# Nanobody substitutions against elongation factor Ts

The target is bacterial elongation factor Ts, the nucleotide exchange factor for EF-Tu.

Target sequence: MARTDEFKTLVNNIAMQIAAMSPRYVRREDIPESVIAHEREVFRAQALEEGKPEAVVDRIVEGRIEKFYQEACLLEQAFIRDEERTVDDIIKDAITRTGENMLVRRFARFQLGESLEA

The binder is a 119-residue nanobody, numbered sequentially along its chain rather than by an antibody scheme.

Starting sequence: EVQLVESGGGVVQPGGSLRLSCAASGSISSFNIMAWYRQAPGKQRELVALILSDGGTYSADSVKGRFTISRVNAKDTVYLQMNSLRPEDTALYYCYMELLSRGVVSDYWGQGTLVTVSS

Co-folded model of the target and the binder:
């Protein structure tokens, strides 16, 4: 199998992932601190309204924040064609097989930017 | 929609053990909280134990050291191991799972399984 065909398959898979799963960021470090602080406040208020014991509210909020990362961040999303692996796993595997590290990561950022403008 | 079915309840003597099972009709790996609640006659429903998606657990003070929550993702099943049972543990036990999707919390509840501890 040609390395060019593997790269084209990866590019198509990432584009489909972004269209289907609507990530807002590439990785969690890209999320502004104010966004995380707001999400944390919302999740905490919700847990208290649900009657969750105060002793576990902070632990519940941390779990909800992790889920937020997994939904909002492309690299942390479960890959739609293989939900046992993340998109990051797929990209790392493709980089190992092709040696095309910088192009793949720049493509993921570019593709995400186009999806958000739509 | 995911359905939760509890089993394993029954009548047991004080000091005995029971293991409750909660089988989900879909994958439990997508839920961020899985838990057991109980409701004794005339009392409010209370949290007994929970397990987070990262494997972290919590148990209420009244059952700490006696009850252990666990899960097996491959079987889509959550368990509550109840040891050293006491009459005050008599209650209807409910399986609970929480899905967070796009900022919306959805709650899933089972029908409950009765545990009676009698001397």
């Amino acid at each position: 199998m040609a390395r060019t065909d593997e790269f084209k398959t990866l590019v198509n898979n990432i584009a489909m992932q972004i269209a289907a799963m609507s990530p807002r960021y590439v990785r969690r470090e890209d999320i502004p601190e104010s966004v995380i602080a707001h999400e944390r406040e919302v999740f905490r208020a919700q847990a208290l309204e649900e009657g969750k014991p105060e002793a576990v509210v902070d632990r519940i909020v941390e779990g909800r924040i992790e889920k937020f990362y997994q939904e909002a961040c492309l690299l942390e999303q479960a890959f739609i064609r293989d939900e046992e692996r993340t998109v990051d796993d797929i990209i790392k595997d493709a980089i190992t097989r092709t040696g095309e590290n910088m192009l793949v990561r720049r493509f993921a950022r570019f593709q995400l930017g186009e999806s958000l403008e739509a | 929609e995911v359905q939760l079915v509890e089993s394993g309840g029954g009548v047991v003597q004080p000091g005995g053990s029971l293991r409750l099972s909660c089988a989900a009709s879909g994958s439990i790996s997508s839920f961020n909280i899985m838990a057991w609640y109980r409701q004794a006659p005339g009392k409010q429903r209370e949290l007994v134990a929970l397990i987070l998606s990262d494997g972290g657990t919590y148990s209420a003070d009244s059952v700490k050291g006696r009850f252990t929550i666990s899960r097996v993702n491959a079987k889509d099943t959550v368990y509550l191991q109840m040891n050293s049972l006491r009459p005050e543990d008599t209650a209807l036990y409910y399986c609970y799972m929480e899905l967070l999707s796009r900022g919306v919390v959805s709650d899933y509840w089972g029908q409950g399984t009765l545990v009676t501890v009698s001397s």

The target's site is mostly helical. It combines nonpolar Phe43, Ile60 and Phe68 with basic Arg59, Arg64 and Lys67 and acidic Glu50 and Glu71, and includes a loop stretch from Lys52 to Val56. All structures and binding changes here come from computation, not measurement. Each mutant is compared with the parent sequence, the best design so far.

## The CDR loops along the target's helices

Is a mutant with histidine in place of Asn32 and leucine in place of Ile33 expected to keep, gain or lose binding? It is likely to keep it. In CDR1, Asn32 only grazes target Arg64, whereas histidine hydrogen-bonds to it and rests against Lys67. Leucine preserves the nonpolar contact with target Ile60. The added contacts bring no clear advantage, and neither substitution is kept.

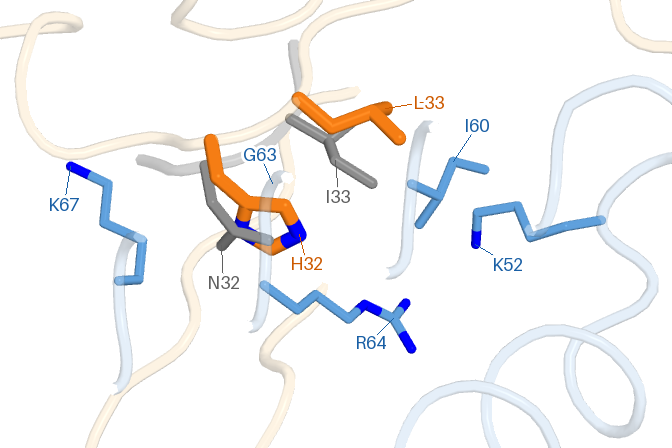
Histidine in place of Asn32 and leucine in place of Ile33 near target Ile60, Arg64 and Lys67, with old side chains gray, new ones orange and target residues blue. These views use one predicted model apiece and draw its polar contacts as dashes; the text counts only contacts that most of the models share.

How would you characterise the effect of histidine in place of Tyr58? Predicted binding is essentially unchanged. Either ring at this CDR2 position lies against target Val56, suggesting that the smaller one suffices. The parent sequence stays.

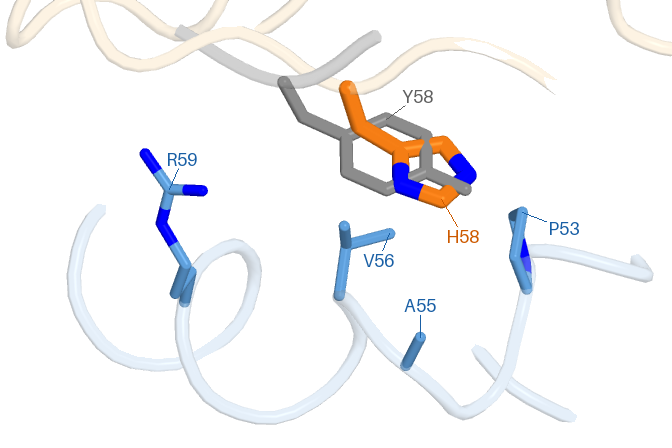
Histidine in place of Tyr58, with target Pro53, Ala55, Val56 and Arg59.

Does alanine in place of Thr57, with asparagine in place of Gly103, help or hurt? Neither, the model suggests. CDR2 loses the backbone hydrogen bond from position 57 to target Arg59. In CDR3, where glycine made little contact, asparagine hydrogen-bonds to target Glu39 and touches Phe43. Loss and gain may cancel, and the pair is dropped.

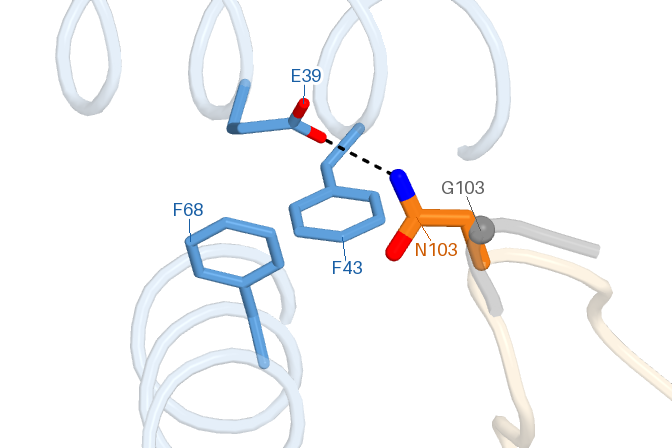
Asparagine in place of Gly103, with target Glu39, Phe43 and Phe68.

Is the mutant with glycine in place of Leu99 better, worse or the same as the parent sequence? Its predicted binding is better. Neither residue at this CDR3 position makes steady contact, so the effect is presumably indirect, perhaps through a more flexible loop. Binder Ser29 gains a backbone hydrogen bond to target Lys67, and Asn32 bonds to the backbone of target Ile60 and settles against Gly63, while Thr57 loses its bond to Arg59. Gly99 is carried forward.

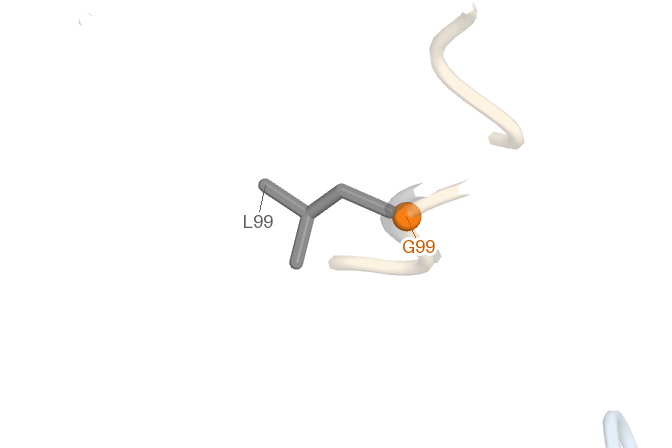
Glycine in place of Leu99, with no target residue near enough to draw.

With tyrosine in place of both Asn32 and Gly56, is binding stronger or weaker? Weaker, by prediction. Tyr32 reaches target Lys67 and hydrogen-bonds to Arg64 but gives up asparagine's bond to the Ile60 backbone. In CDR2, Tyr56 leans on target Val56 and Arg59, where glycine hardly touched. The rings may be too bulky, though the contacts alone do not explain the decline. Both are dropped.

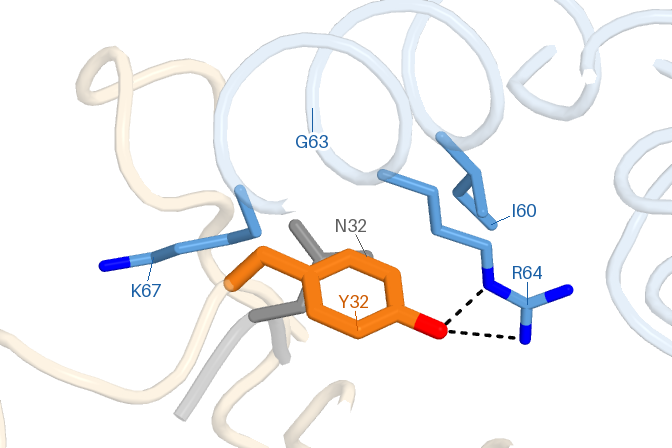
Tyrosine in place of Asn32, with target Ile60, Gly63, Arg64 and Lys67.

## CDR3 and the surface around Phe43

Does binding get worse or better with phenylalanine in place of Leu100? Most likely neither. The ring retains leucine's contacts with target Phe43, Arg64 and Lys67 but misses Phe68. Binder Ser101 gains a hydrogen bond to target Glu71, while the bonds from Ser29 and Asn32 disappear. The trade looks even, and the parent sequence stands.

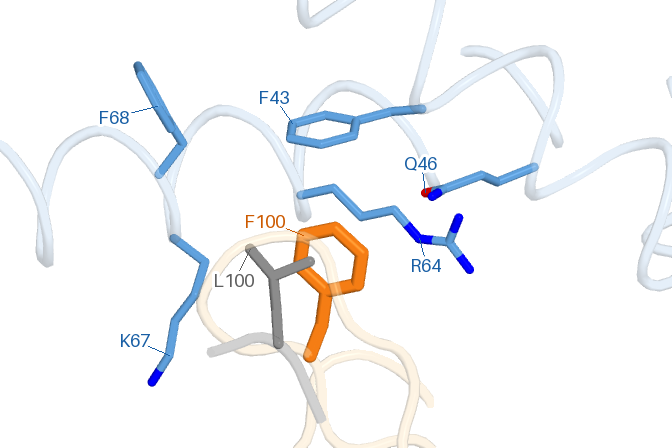
Phenylalanine in place of Leu100, with target Phe43, Arg64, Lys67 and Phe68.

Should lysine in place of Leu52, with methionine in place of Leu100, keep, gain or lose binding? It is likely to lose a great deal, and the model cannot place this mutant reliably. Binder Leu52 had lain against target Arg59 and Ile60, and Leu100 against the Phe43 patch. A positive lysine beside Arg59 is a plausible cause, but methionine cannot be cleared. Neither is kept.

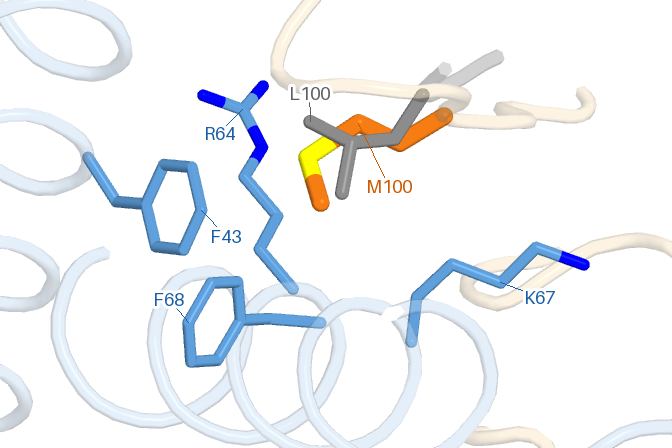
Methionine in place of Leu100, with target Phe43, Arg64, Lys67 and Phe68.

What is the outcome of phenylalanine in place of Leu100 together with histidine in place of Asp107? Predicted binding improves. Phe100 now meets target Phe43, Lys67, Phe68 and Glu71, leaving Arg64. Asp107 had no lasting contact, whereas histidine touches and hydrogen-bonds to target Glu50, an acid that suits it better than it would another acid. Since Phe100 alone was neutral, His107 probably makes the difference, possibly in concert with the ring. Both enter the parent sequence.

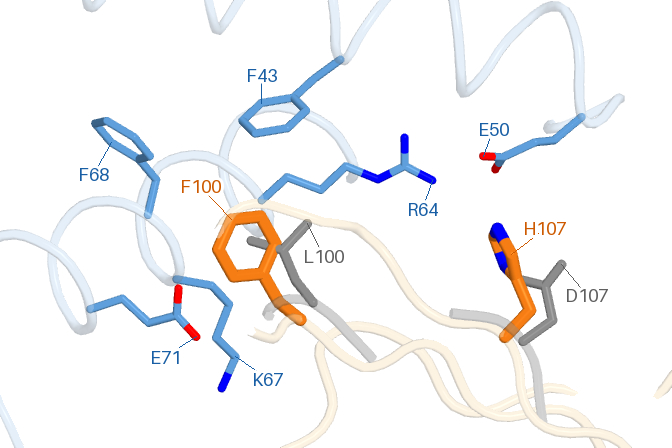
Phenylalanine in place of Leu100 and histidine in place of Asp107, with target Phe43, Glu50, Lys67, Phe68 and Glu71.

Does glycine in place of Glu98, with alanine in place of Gly103, help or hurt? It hurts predicted binding badly, leaving no trustworthy bound arrangement. Although close to the like-charged target Glu50, Glu98 had formed salt bridges with Lys52 and Arg64, which glycine cannot do. That is the likelier cause, but alanine could also disturb position 103, whose backbone had bonded to target Glu71. The pair is discarded.

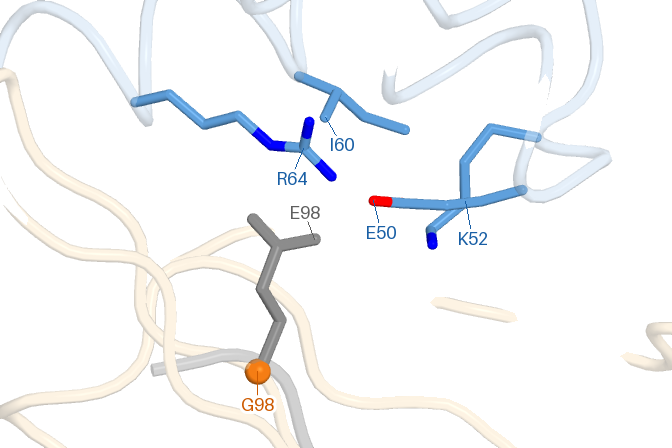
Glycine in place of Glu98, with the mutant laid onto the earlier design's pose beside target Glu50, Lys52, Ile60 and Arg64.

## The Lys52 loop and its neighbours

Is the mutant with tryptophan in place of Tyr96 and lysine in place of Arg102 better, worse or the same? Far worse, in the model. Tryptophan touches target Lys52 but lacks tyrosine's hydroxyl and loses the hydrogen bond. Binder Glu98 also loses its salt bridge to that lysine. Position 102 keeps its backbone bond to target Glu71, so suspicion falls mainly on tryptophan. Neither is adopted.

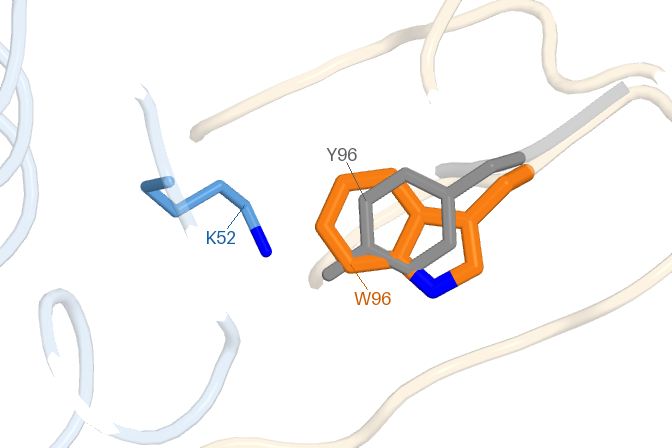
Tryptophan in place of Tyr96, with target Lys52.

With histidine in place of Tyr58 and serine in place of Arg102, is binding stronger or weaker? The prediction is about equal. Histidine covers target Pro53 and Val56 as tyrosine does. Serine keeps the bond to target Glu71, which uses the binder's backbone and so needs no arginine. The parent sequence is unchanged.

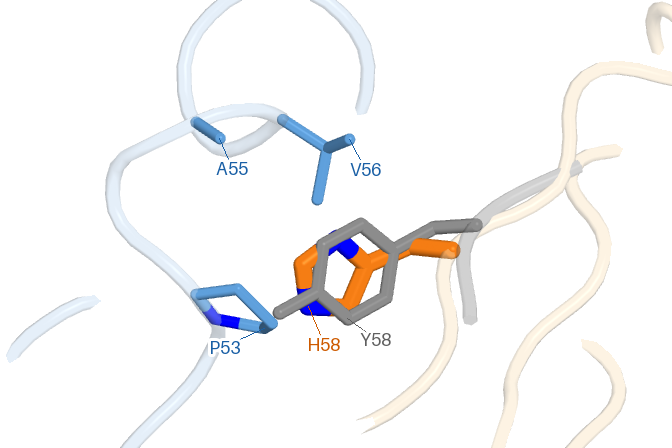
Histidine in place of Tyr58, with target Pro53, Ala55 and Val56.

Does binding get worse or better with tyrosine in place of Ile33 and leucine in place of Phe100? Worse, most likely. Tyrosine still meets target Ile60, but binder Leu52 loses that contact, and binder Asp54 loses a salt bridge to target Arg59. Leu100 touches Arg64 and Lys67 without reaching the target's aromatic Phe43 and Phe68. Crowding at 33 or poorer coverage at 100 could be responsible, and neither is kept.

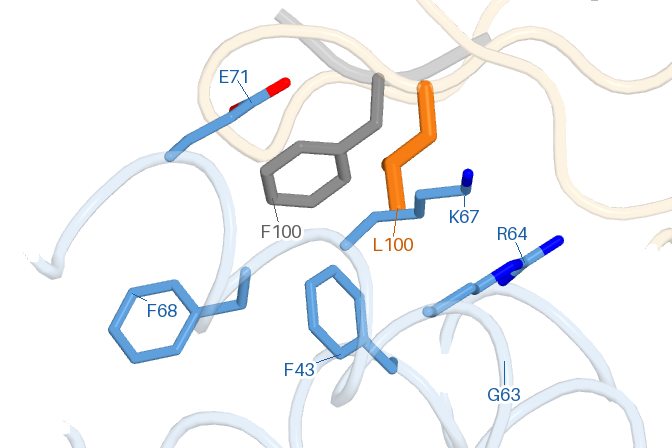
Leucine in place of Phe100, with target Phe43, Arg64, Lys67, Phe68 and Glu71.

Is tryptophan in place of Phe31, with aspartate in place of Tyr96, expected to keep, gain or lose binding? It is likely to lose binding. In CDR1, position 31 goes from brushing target Lys67 to a backbone hydrogen bond with it. Aspartate, despite its complementary charge, seems too short to reach target Lys52, and Glu98 again loses its bridge to that residue. The pair is dropped.

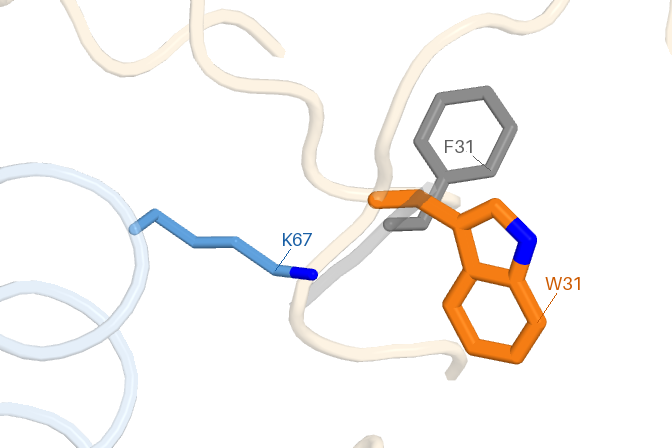
Tryptophan in place of Phe31, with target Lys67.

How would you characterise serine in place of Asp54 with aspartate in place of Tyr58? Predicted binding is impaired. Ser54 loses the salt bridge to target Arg59, and Asp58 takes it over, keeping contact with Val56 but losing Pro53. Binder Phe100 also slips off target Phe68. Moving the charge apparently does not replace the original pairing of acid and ring, so the parent sequence stays.

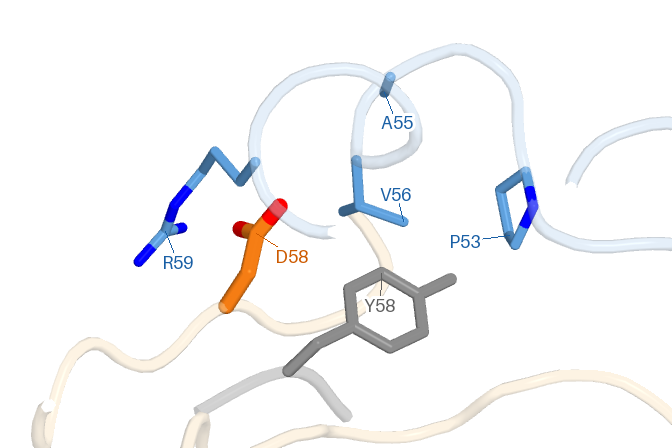
Aspartate in place of Tyr58, with target Pro53, Val56 and Arg59.

Does phenylalanine in place of Leu50, with threonine in place of Ser101, help or hurt? It is predicted to hurt. Position 50 in CDR2 still touches target Val56, and position 101 still only skims Glu71. However, binder Asn32 and Leu52 lose their contacts with target Ile60, and Asp54 its bridge to Arg59. The larger ring may push its neighbours away, although threonine could contribute. Both are set aside.

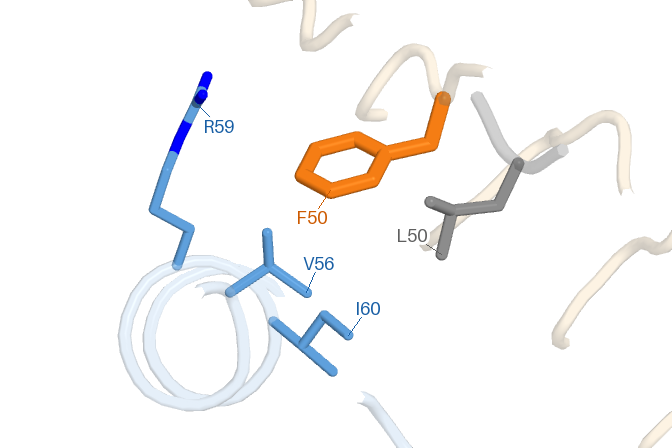
Phenylalanine in place of Leu50, with target Val56, Arg59 and Ile60.

## Around Ile60 and Glu71

Is the mutant with valine in place of Ile33 and glycine in place of Arg102 better, worse or the same? Better, according to the model. Valine still sits against target Ile60, and glycine keeps the backbone bond to Glu71. These unchanged contacts do not explain the gain, and neither substitution can take sole credit. Both are carried forward.

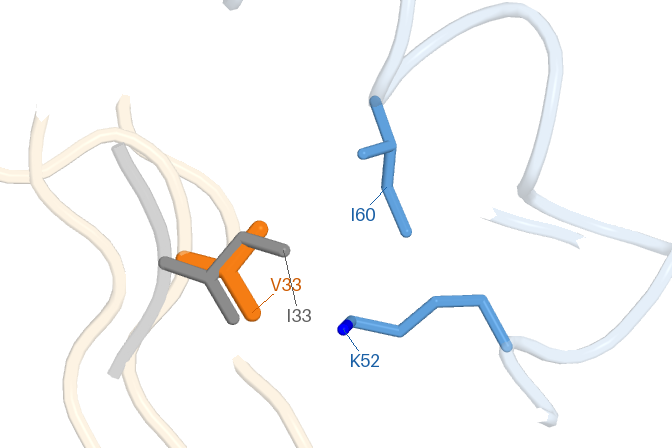
Valine in place of Ile33, with target Lys52 and Ile60.

With aspartate in place of Leu52 and serine in place of Gly102, is binding stronger or weaker? Much weaker, by prediction. Aspartate forms a salt bridge to target Arg59 but abandons Ile60, and binder Asp54 loses its own bridge to that arginine. Serine retains the backbone bond to target Glu71 and was tolerated earlier. A charge at the partly nonpolar seat of Leu52 is therefore the likelier problem. Neither is kept.

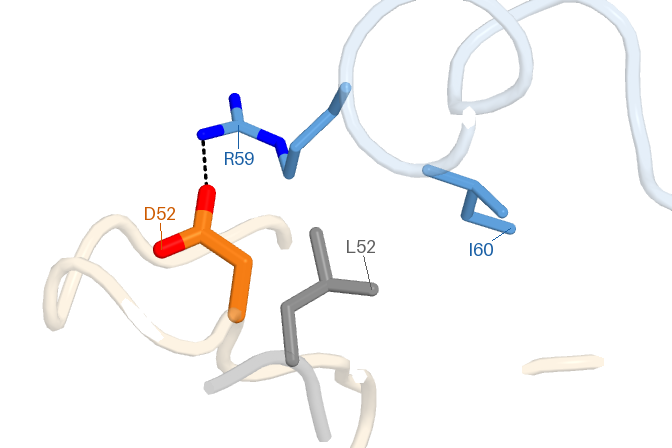
Aspartate in place of Leu52, with target Arg59 and Ile60.

Does binding get worse or better with serine in place of Asn32 and aspartate in place of Gly102? Far worse, most likely. The shorter serine loses asparagine's hold on target Ile60 and Gly63. Aspartate keeps the backbone bond to target Glu71 but brings a like charge close to it. Binder Tyr96 also lets go of target Lys52, and Phe100 of Phe68 and Glu71. Either substitution could be responsible, and both are dropped.

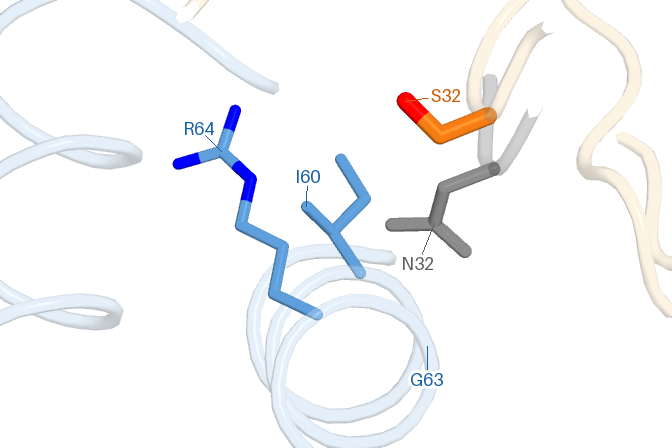
Serine in place of Asn32, with target Ile60, Gly63 and Arg64.

Should tryptophan in place of both Tyr96 and Glu98 keep, gain or lose binding? It is likely to lose heavily. The hydrogen bond and salt bridges to target Lys52 and Arg64 vanish, and the nanobody adopts a different pose, with Trp96 on target Ala15 and Trp98 on Ile18 and Leu112. The polar pair probably helps locate the binder, so it stays.

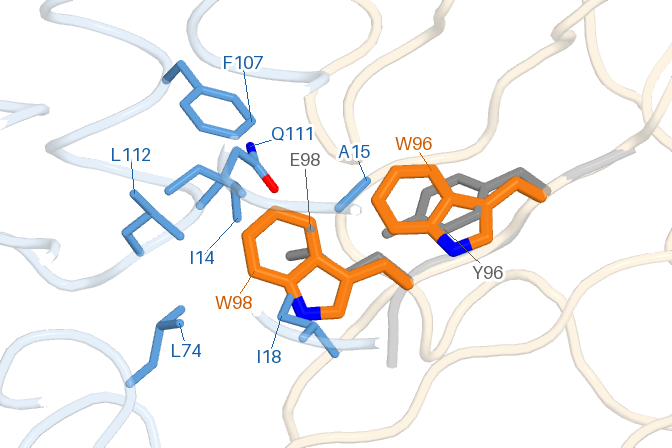
Tryptophan in place of Tyr96 and Glu98, with the old binder laid onto the new pose beside target Ala15, Ile18 and Leu112.

## What the target wants from a binder

The best design carries Val33, Gly99, Phe100, Gly102 and His107. Its predicted binding is far better than that of the starting sequence, though confidence in the modelled interface is only moderate.

Final sequence: EVQLVESGGGVVQPGGSLRLSCAASGSISSFNVMAWYRQAPGKQRELVALILSDGGTYSADSVKGRFTISRVNAKDTVYLQMNSLRPEDTALYYCYMEGFSGGVVSHYWGQGTLVTVSS

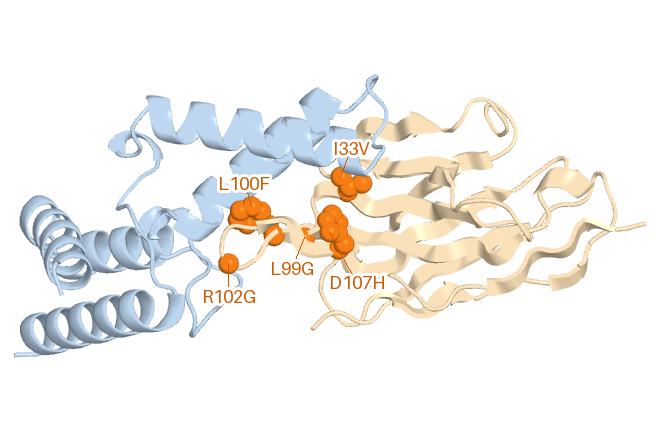
The whole final complex, with the target pale blue, the binder pale orange and side chains that differ from the start as orange spheres.

The predictions favor a polar core in which binder Tyr96 hydrogen-bonds to target Lys52 and Glu98 bridges Lys52 and Arg64. Elsewhere in CDR3, they favor Phe100 over the target's aromatic patch, paired with His107 against Glu50, and glycine at 99. Position 102 meets target Glu71 through its backbone and can be small and uncharged.

In CDR1 and CDR2, the favored residues are aliphatic: Val33 and Leu52 on target Ile60, and Leu50 on Pro53 and Val56. Asn32 reaches the target's Ile60 backbone, Asp54 pairs with Arg59, and position 58 accepts a tyrosine or histidine ring.

Avoid replacing Tyr96 or Glu98, putting a charge at binder position 52, an acid at 102, or bulky rings at 33 and 50. These warnings all come from paired substitutions, so each is an inference. Extra contacts alone do not reliably improve predicted binding, especially when they displace existing ones.